Minibinder mutations against an Actinomycetes phospholipid N-methyltransferase

The target is phospholipid N-methyltransferase from Actinomycetes.

Target sequence: MSFLLEFVRAPLLVGAVAPSSSALARVATTVVPRTGAPVVVELGPGNGSFTGAIQQRLAGRGRHIAVELNQRFAERLRGLHPGVDVANVDAADLGTVLTDRGLDTADVIVSGLPWAAFSTGRQLAVLSGVVAALPPHGVFTTFAYVHARWAGPARRLLDSLHVHFDEVVVGRTVWANLPPALVYHCRRPNERG

Starting binder sequence: DDEFILKYLYKLFFILVKKFDEDELIKLEKFWKELDWDEIDDPLDYEVEEFAEKFIKKFKKWQ

This is the structural model for those sequences.
């Protein structure tokens, strides 16, 4: 089945597909430091496209905690990436994931979550947990499909990012991804929200 | 702007879907993913019809 045919027929349904390109993964994970021992949280890793890129950047340093709701995906990730600490829980429970591990914050949070498919309440719950988990110098990245960005849920997410972060940078379109996507880079979490 | 890029993508994909059958579209999608997008001009530097023509020429040579 051709992706382009599906896109023309129902473009917003296509926007719920998990990202799978290495190009998008590289852009989404550039914020992972190449030095030190950072704590990196990955939300919604799915098939592990971003997981591999995070592992390559960490190169054995720090900690990589992946929060994955789907039990089968979580089990596969553990097998493929023994260095990743996989928590099989809802992303809304990020605070508990961290405290169970003796952590208050993460230096970087990378999201592969399908925010456009979330209700307003679910977006707020997960995003509040993300903001609470970041120190002042923390960084949050998440992707968006370019074709779906005008839709209500996607616009609500971007508006919420601007409310919660003093810096929100919209990255360049990653044309190599199909559908094309981009990454929001969010810094300086604030107390509003 | 988000609406401009959405309209651009719709037009581009619609041109491709009208020109090729499903078997060719699957090959085109593989070509899309293999293309070195850093080595070509930004699609948005062109009118969509112009970019589509350039892209189709590259695809036909790739086949």
């Amino acid at each position: 089945m051709s992706f382009l045919l599906e896109f023309v027929r129902a473009p917003l349904l296509v926007g719920a597909v998990a990202p799978s390109s290495s190009a998008l993964a590289r852009v989404a994970t550039t914020v992972v430091p190449r030095t030190g021992a950072p704590v990196v949280v990955e939300l919604g890793p799915g098939n592990g496209s971003f997981t591999g890129a995070i592992q390559q950047r960490l190169a054995g340093r720090g900690r990589h905690i992946a929060v994955e709701l789907n039990q089968r995906f979580a089990e596969r990730l553990r097998g493929l990436h023994p260095g990743v600490d996989v928590a099989n829980v809802d992303a809304a429970d990020l605070g508990t994931v961290l405290t169970d591990r003796g952590l208050d914050t993460a230096d970087v949070i990378v999201s592969g979550l399908p925010w456009a498919a979330f209700s307003t309440g679910r977006q707020l719950a997960v995003l509040s947990g993300v903001v609470a988990a970041l120190p002042p110098h923390g960084v949050f990245t998440t992707f968006a499909y370019v074709h779906a960005r005008w839709a209500g849920p996607a616009r609500r997410l971007l508006d919420s990012l601007h409310v919660h972060f003093d810096e929100v940078v919209v990255g360049r379109t990653v044309w190599a991804n199909l559908p094309p996507a981009l990454v929001y880079h969010c810094r300086r979490p604030n107390e509003r929200g | 702007d988000d609406e401009f890029i959405l309209k651009y993508l719709y037009k581009l994909f619609f041109i491709l879907v009208k020109k090729f059958d499903e078997d060719e579209l699957i090959k085109l999608e593989k070509f899309w993913k293999e293309l070195d997008w850093d080595e070509i001009d930004d699609p948005l530097d062109y009118e969509v019809e112009e970019f589509a023509e350039k892209f189709i020429k590259k695809f036909k040579k790739w086949q």

All structures and binding outcomes here are computed predictions, with no measurements behind them.

Trial 1. F14→Q. In the starting design, which is the first baseline, binder F14 on helix 1 rests against target V8. Predicted binding outlook: likely neutral. Glutamine keeps that contact, which suggests the position does not need an aromatic ring. The baseline is unchanged.

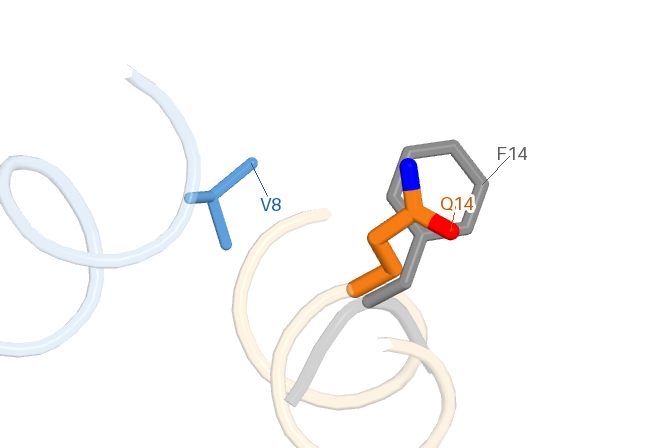
F14→Q beside target V8, with the old side chain in gray, the new one in orange and the target in blue. These views use one predicted model apiece and draw its polar contacts as dashes; some don't hold up in repeat predictions, and the text doesn't count them.

Trial 2. E3→R + F14→H + E29→R. Binder E3 touches target W150, and binder F14 touches target V8. On helix 2, binder E29 hydrogen-bonds to target S2 and the backbone of target F3 and L4, and lies against target L178. The model suggests that these mutations leave affinity far lower than before. No reliable binding arrangement emerges. Arginine cannot replace glutamate as an acceptor for backbone NH groups, a plausible cause, though the mutations are not tested separately.

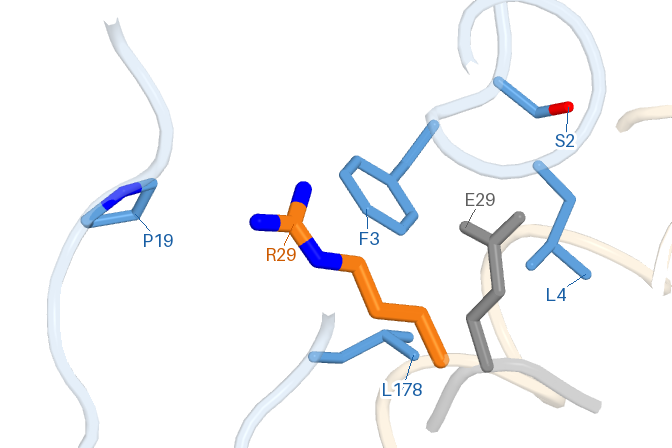
E29→R with target S2, F3, L4 and L178.

Trial 3. V17→F + K33→I. Binder V17, on helix 1, sits among target L4, L5 and V8, while binder K33, on helix 2, meets target L178. The change seems to hurt predicted binding. F17 keeps target L4 and V8 but loses L5, and I33 finds no lasting partner. Binder I5 also leaves target V146, and binder E22 leaves target S2. The larger ring may unsettle the fit, but either mutation could be responsible.

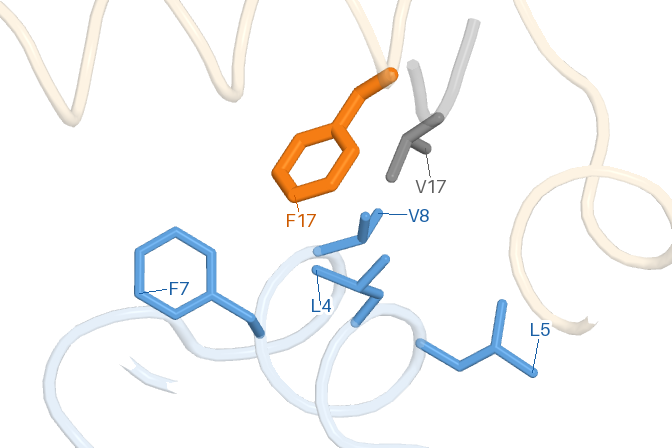
V17→F with target L4, L5, F7 and V8.

Trial 4. E3→A + W37→Y + L44→F. Binder E3 touches target W150. In the binder's loop, W37 and L44 both meet target W175, and W37 also covers target A176. Predicted binding outlook: likely negative. A3 has no stable contact, Y37 moves to target V174, and F44 stays on target W175. New contacts, including a salt bridge from binder D36 to target R26, apparently fail to make up for reduced cover of the target's tryptophans.

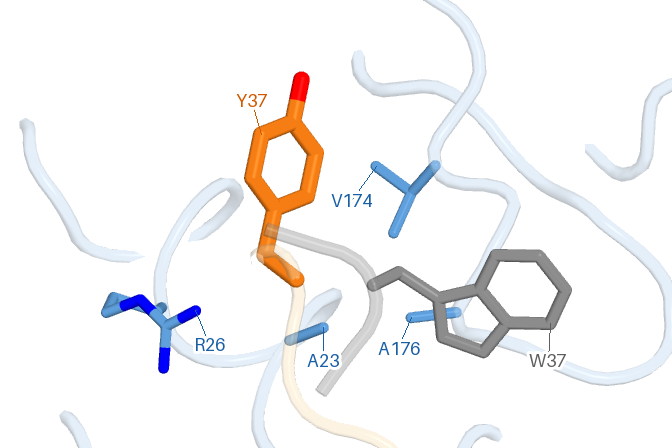
W37→Y with target A23, R26, V174 and A176, the old binder overlaid on the new pose.

Trial 5. L16→P. Binder L16, within helix 1, only grazes target L4. The model suggests that proline leaves affinity far lower than before. The binder can no longer be placed with confidence. With so little direct contact to lose, the likely cause is structural: proline lacks the backbone NH that a helix needs and tends to kink it.

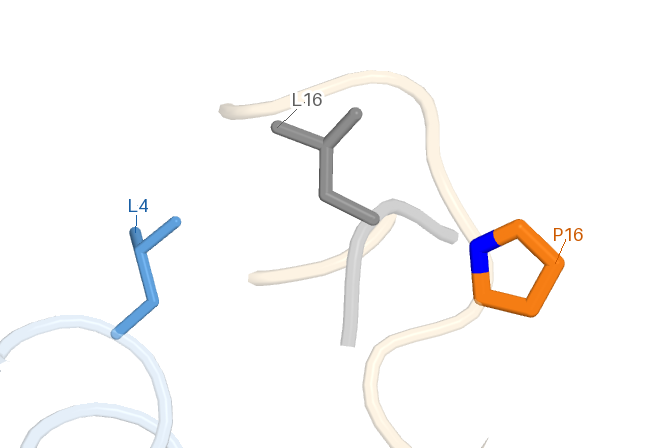
L16→P near target L4, the variant overlaid on the earlier design's pose.

Trial 6. L9→A + W32→L. Binder L9, on helix 1, nestles among target V146, H147, W175 and P180. Binder W32, on helix 2, lies against target W175 and L178 and hydrogen-bonds to the backbone of the former. The change seems to hurt predicted binding badly. No dependable complex results. Both side chains shrink and leucine cannot donate tryptophan's hydrogen bond, so the pair probably hollows out the interface around target W175.

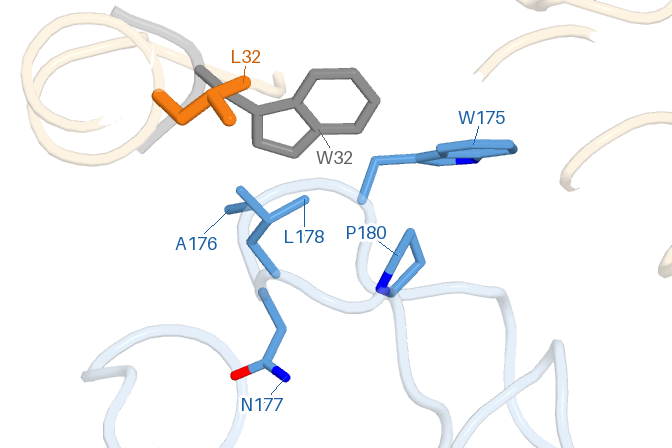
W32→L with target W175, A176, N177, L178 and P180, the variant overlaid on the earlier design's pose.

Trial 7. L16→F + I26→K. Binder L16 just brushes target L4, and binder I26, on helix 2, rests on target S2. Predicted binding outlook: likely positive. F16 now makes full contact with target L4, while K26 only skims target S2. Binder L6, L9 and E22 gain target P11, F7 and M1, respectively, although some other contacts lapse. Phenylalanine may fill a hydrophobic gap, and lysine may suit a more exposed site, but their shares are unresolved. This becomes the baseline.

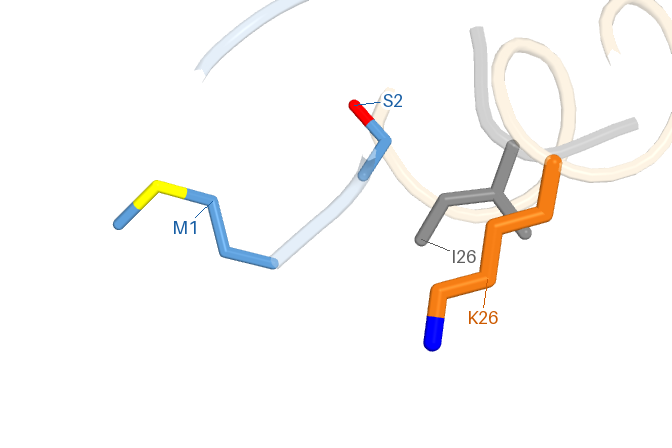
I26→K with target M1 and S2.

Trial 8. L6→F. Binder L6, on helix 1, touches target P11, H147 and W150. The model suggests that this mutation leaves affinity higher than before. F6 keeps the same partners, all of them rings, which a flat aromatic side chain probably fits more closely. Binder Y10 gains contact with target P11 and a hydrogen bond to the backbone of target V8, while binder L9 trades target F7 for H147. F6 joins the baseline.

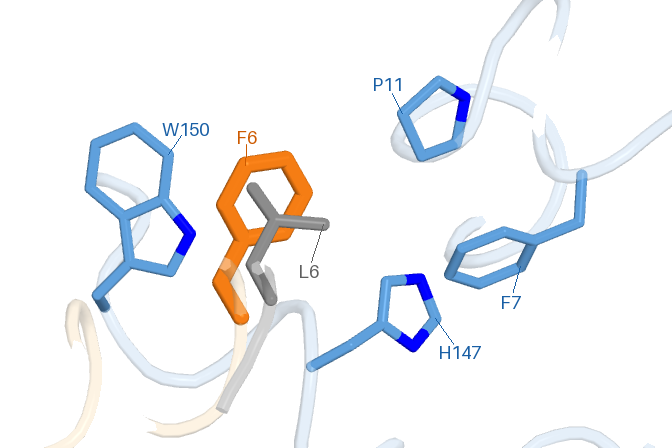
L6→F with target F7, P11, H147 and W150.

Trial 9. D2→I + E29→I + W37→V. Binder D2, early in helix 1, forms a salt bridge with target R149 and touches target W150. Binder E29 hydrogen-bonds to the backbone of target F3 and L4, and binder W37 covers target W175 and A176. The change seems to hurt predicted binding severely. The model finds no trustworthy placement. Removing a charge pair, a hydrogen-bond acceptor and a broad ring together probably costs too much, though no single loss can be blamed.

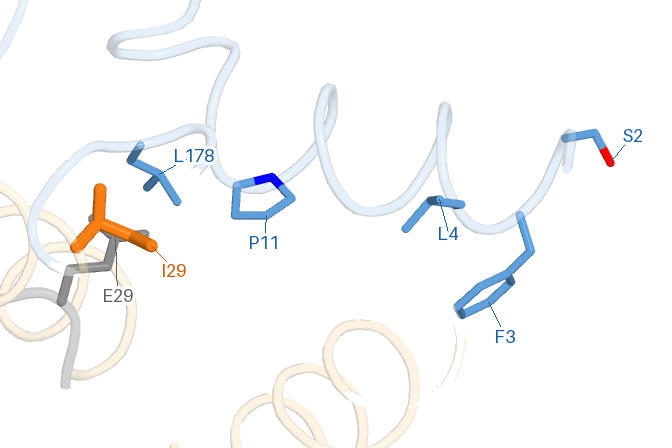
E29→I with target S2, F3, L4 and L178.

Trial 10. L9→I + F13→A + V17→S. Along binder helix 1, L9 meets target H147, W175 and P180; F13 meets target L4, F7 and L178; and V17 meets target L4, L5 and V8. Predicted binding outlook: likely negative. I9 remains well surrounded by target F7, V146, H147 and W175, but A13 keeps only target F7, and S17 hardly reaches target L5 and V8. Lost hydrophobic bulk at positions 13 and 17 is a likely explanation.

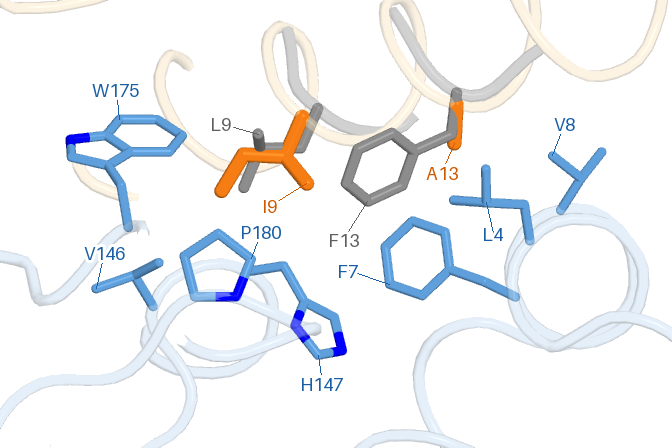
L9→I + F13→A with target L4, F7, V146, H147, W175 and P180.

Trial 11. D2→E + F14→S + V17→F. Binder D2 pairs with target R149 and touches target W150, binder F14 touches target V8, and binder V17 meets target L4, L5 and V8. The model suggests that these mutations leave affinity lower than before. E2 preserves the aspartate's contacts, salt bridge included. S14 scarcely reaches target V8, F17 keeps only target L5, and binder E22 loses its hydrogen bonds to target S2. A looser fit along the target's N-terminal stretch may explain the decline.

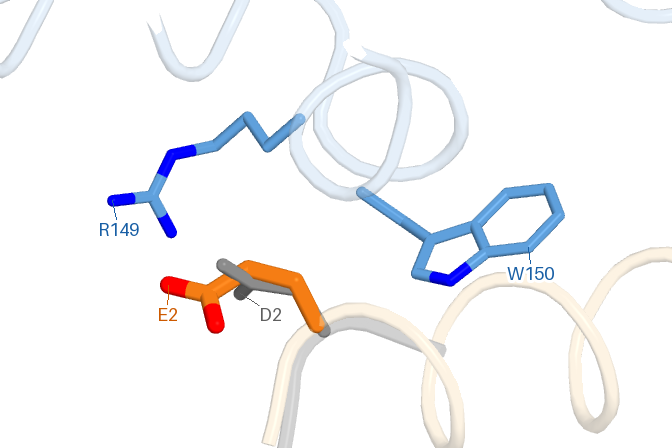
D2→E with target R149 and W150.

Trial 12. E3→L + I40→V + D45→N. Binder E3 lies against target W150, while binder loop residues I40 and D45 have no persistent contact with the target. The change seems to help predicted binding. L3 stays on target W150, and V40 and N45 remain unengaged. Binder W32 gains contact with target W175, while binder E22 loses some hold on target S2. Leucine plausibly suits the tryptophan ring better than a charged side chain, but the loop mutations could act indirectly. All three enter the baseline.

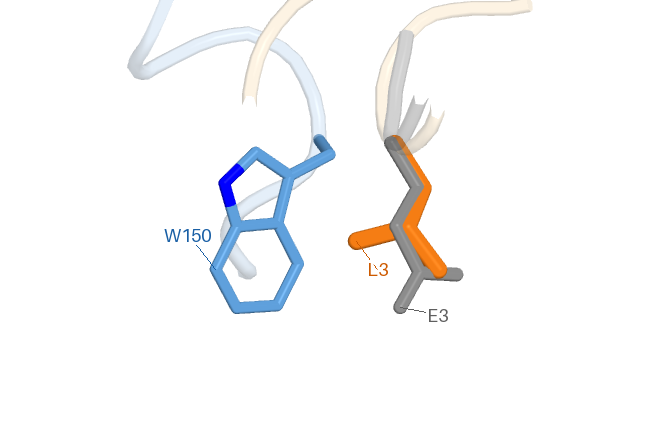
E3→L with target W150.

Trial 13. W37→M. Binder W37 spans target W175 and A176. Predicted binding outlook: likely strongly negative. M37 still touches target W175 but not A176, and binder K26 parts from target S2. A thin, flexible side chain apparently cannot replace the broad face of tryptophan.

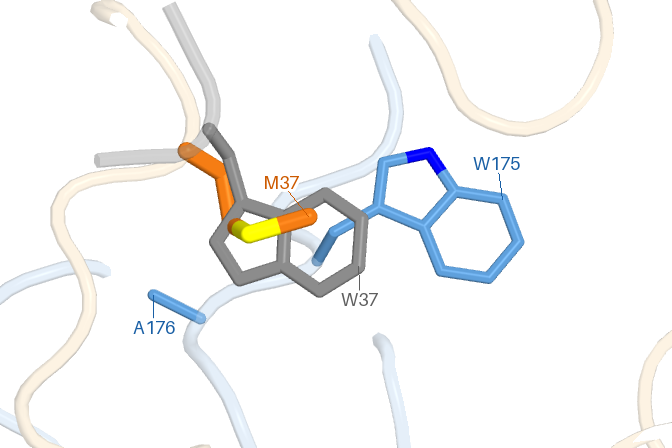
W37→M with target W175 and A176.

Trial 14. W37→L. In the baseline, binder W37 still covers target W175 and A176. The model suggests that leucine leaves affinity far lower than before. L37 reaches only target W175, binder W32 loses its packing against that residue, and binder Y10 leaves target P11. Taken with methionine, this suggests that the position needs ring size and shape as well as hydrophobicity.

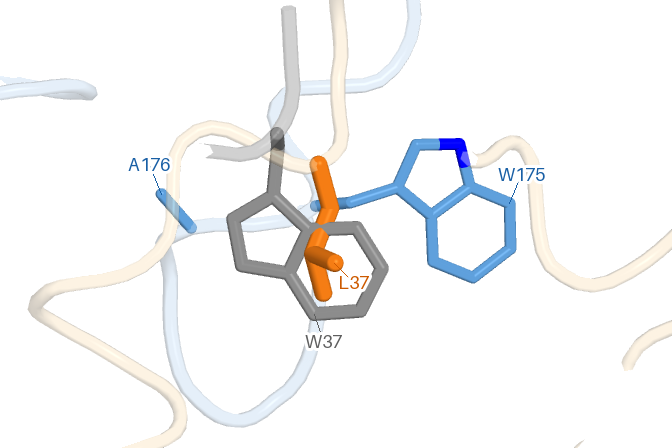
W37→L with target W175 and A176.

Trial 15. K26→Q. Binder K26 rests against target S2. The change seems to do next to nothing to predicted binding. Q26 keeps the contact, and binder E22 exchanges a hydrogen bond to the backbone of target M1 for one to target S2. A positive charge appears unnecessary here. The baseline retains K26.

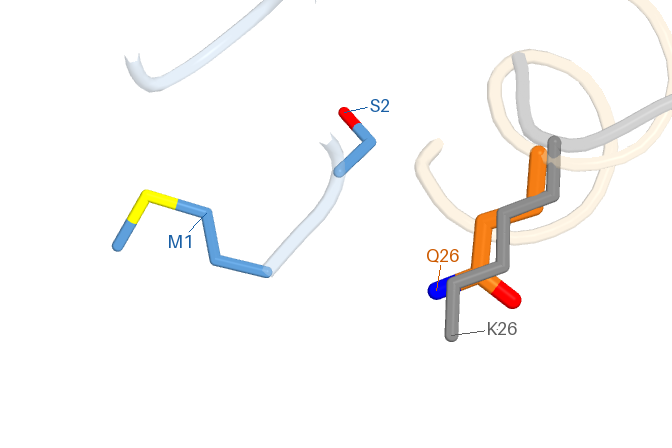
K26→Q with target M1 and S2.

Trial 16. I5→M + V17→Y. Binder I5, on helix 1, touches target V146, and binder V17 meets target L4, L5 and V8. Predicted binding outlook: likely neutral. M5 keeps target V146 and extends to W175, while Y17 keeps target L5 and V8 but loses L4. Binder L9, F13 and L25 also gain contacts, without evident benefit. Gains and losses may cancel, and a large ring at position 17 appears tolerable in this setting. The baseline stands.

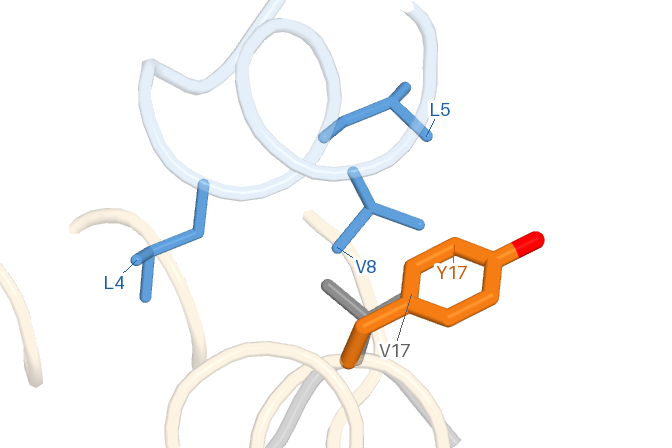
V17→Y with target L4, L5 and V8.

Trial 17. Y10→A + F13→D. Binder Y10 touches target V8 and P11 and hydrogen-bonds to the backbone of the former, while binder F13 sits among target L4, F7 and L178. The change seems to hurt predicted binding greatly. The binder shifts: D13 hydrogen-bonds to target S2 and the backbone of target F3 and L4, A10 merely brushes target L5, and binder F6, F14 and V17 each lose packing. The carboxylate probably favors polar partners over the hydrophobic patch, and its new bonds do not appear to repay the loss of both rings.

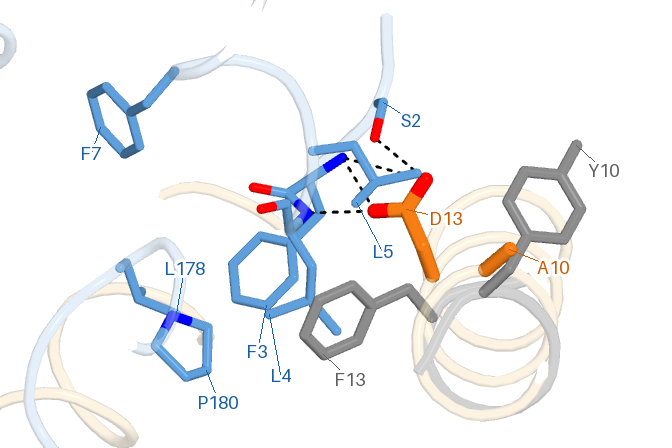
Y10→A + F13→D with target S2, F3, L4, L5, F7 and L178.

The best design overall is the baseline from trial 12, carrying E3→L + L6→F + L16→F + I26→K + I40→V + D45→N. It is predicted to bind far better than the start, and its interface is modelled with confidence.

Final binder sequence: DDLFIFKYLYKLFFIFVKKFDEDELKKLEKFWKELDWDEVDDPLNYEVEEFAEKFIKKFKKWQ

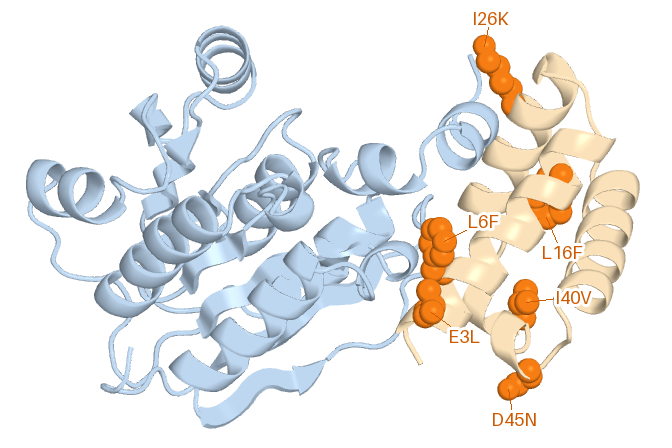
The whole final complex, with the target in pale blue, the binder in pale orange and side chains that differ from the start as orange spheres.

The predictions favor a broad hydrophobic face on binder helix 1. Phenylalanine at position 6, against target P11, H147 and W150, is the only gain isolated by a single mutation. Combined mutations support binder L3 on target W150, a leucine-sized side chain at position 9 near target H147 and W175, and binder Y10, F13, F16 and V17 along the target's N-terminal helix. Around target W175, the predictions favor tryptophan at binder positions 32 and 37, with the clearest evidence at 37.

They also favor keeping acidic side chains at binder position 2, opposite target R149, and position 29, facing the backbone of target F3 and L4, although neither is tested alone. Binder positions 14 and 26 are more forgiving, and each accepts glutamine. The predictions argue against proline within helix 1, aliphatic replacements for binder W37, and combinations that shrink the hydrophobic face, put a charge at position 13 or strip away the acidic anchors.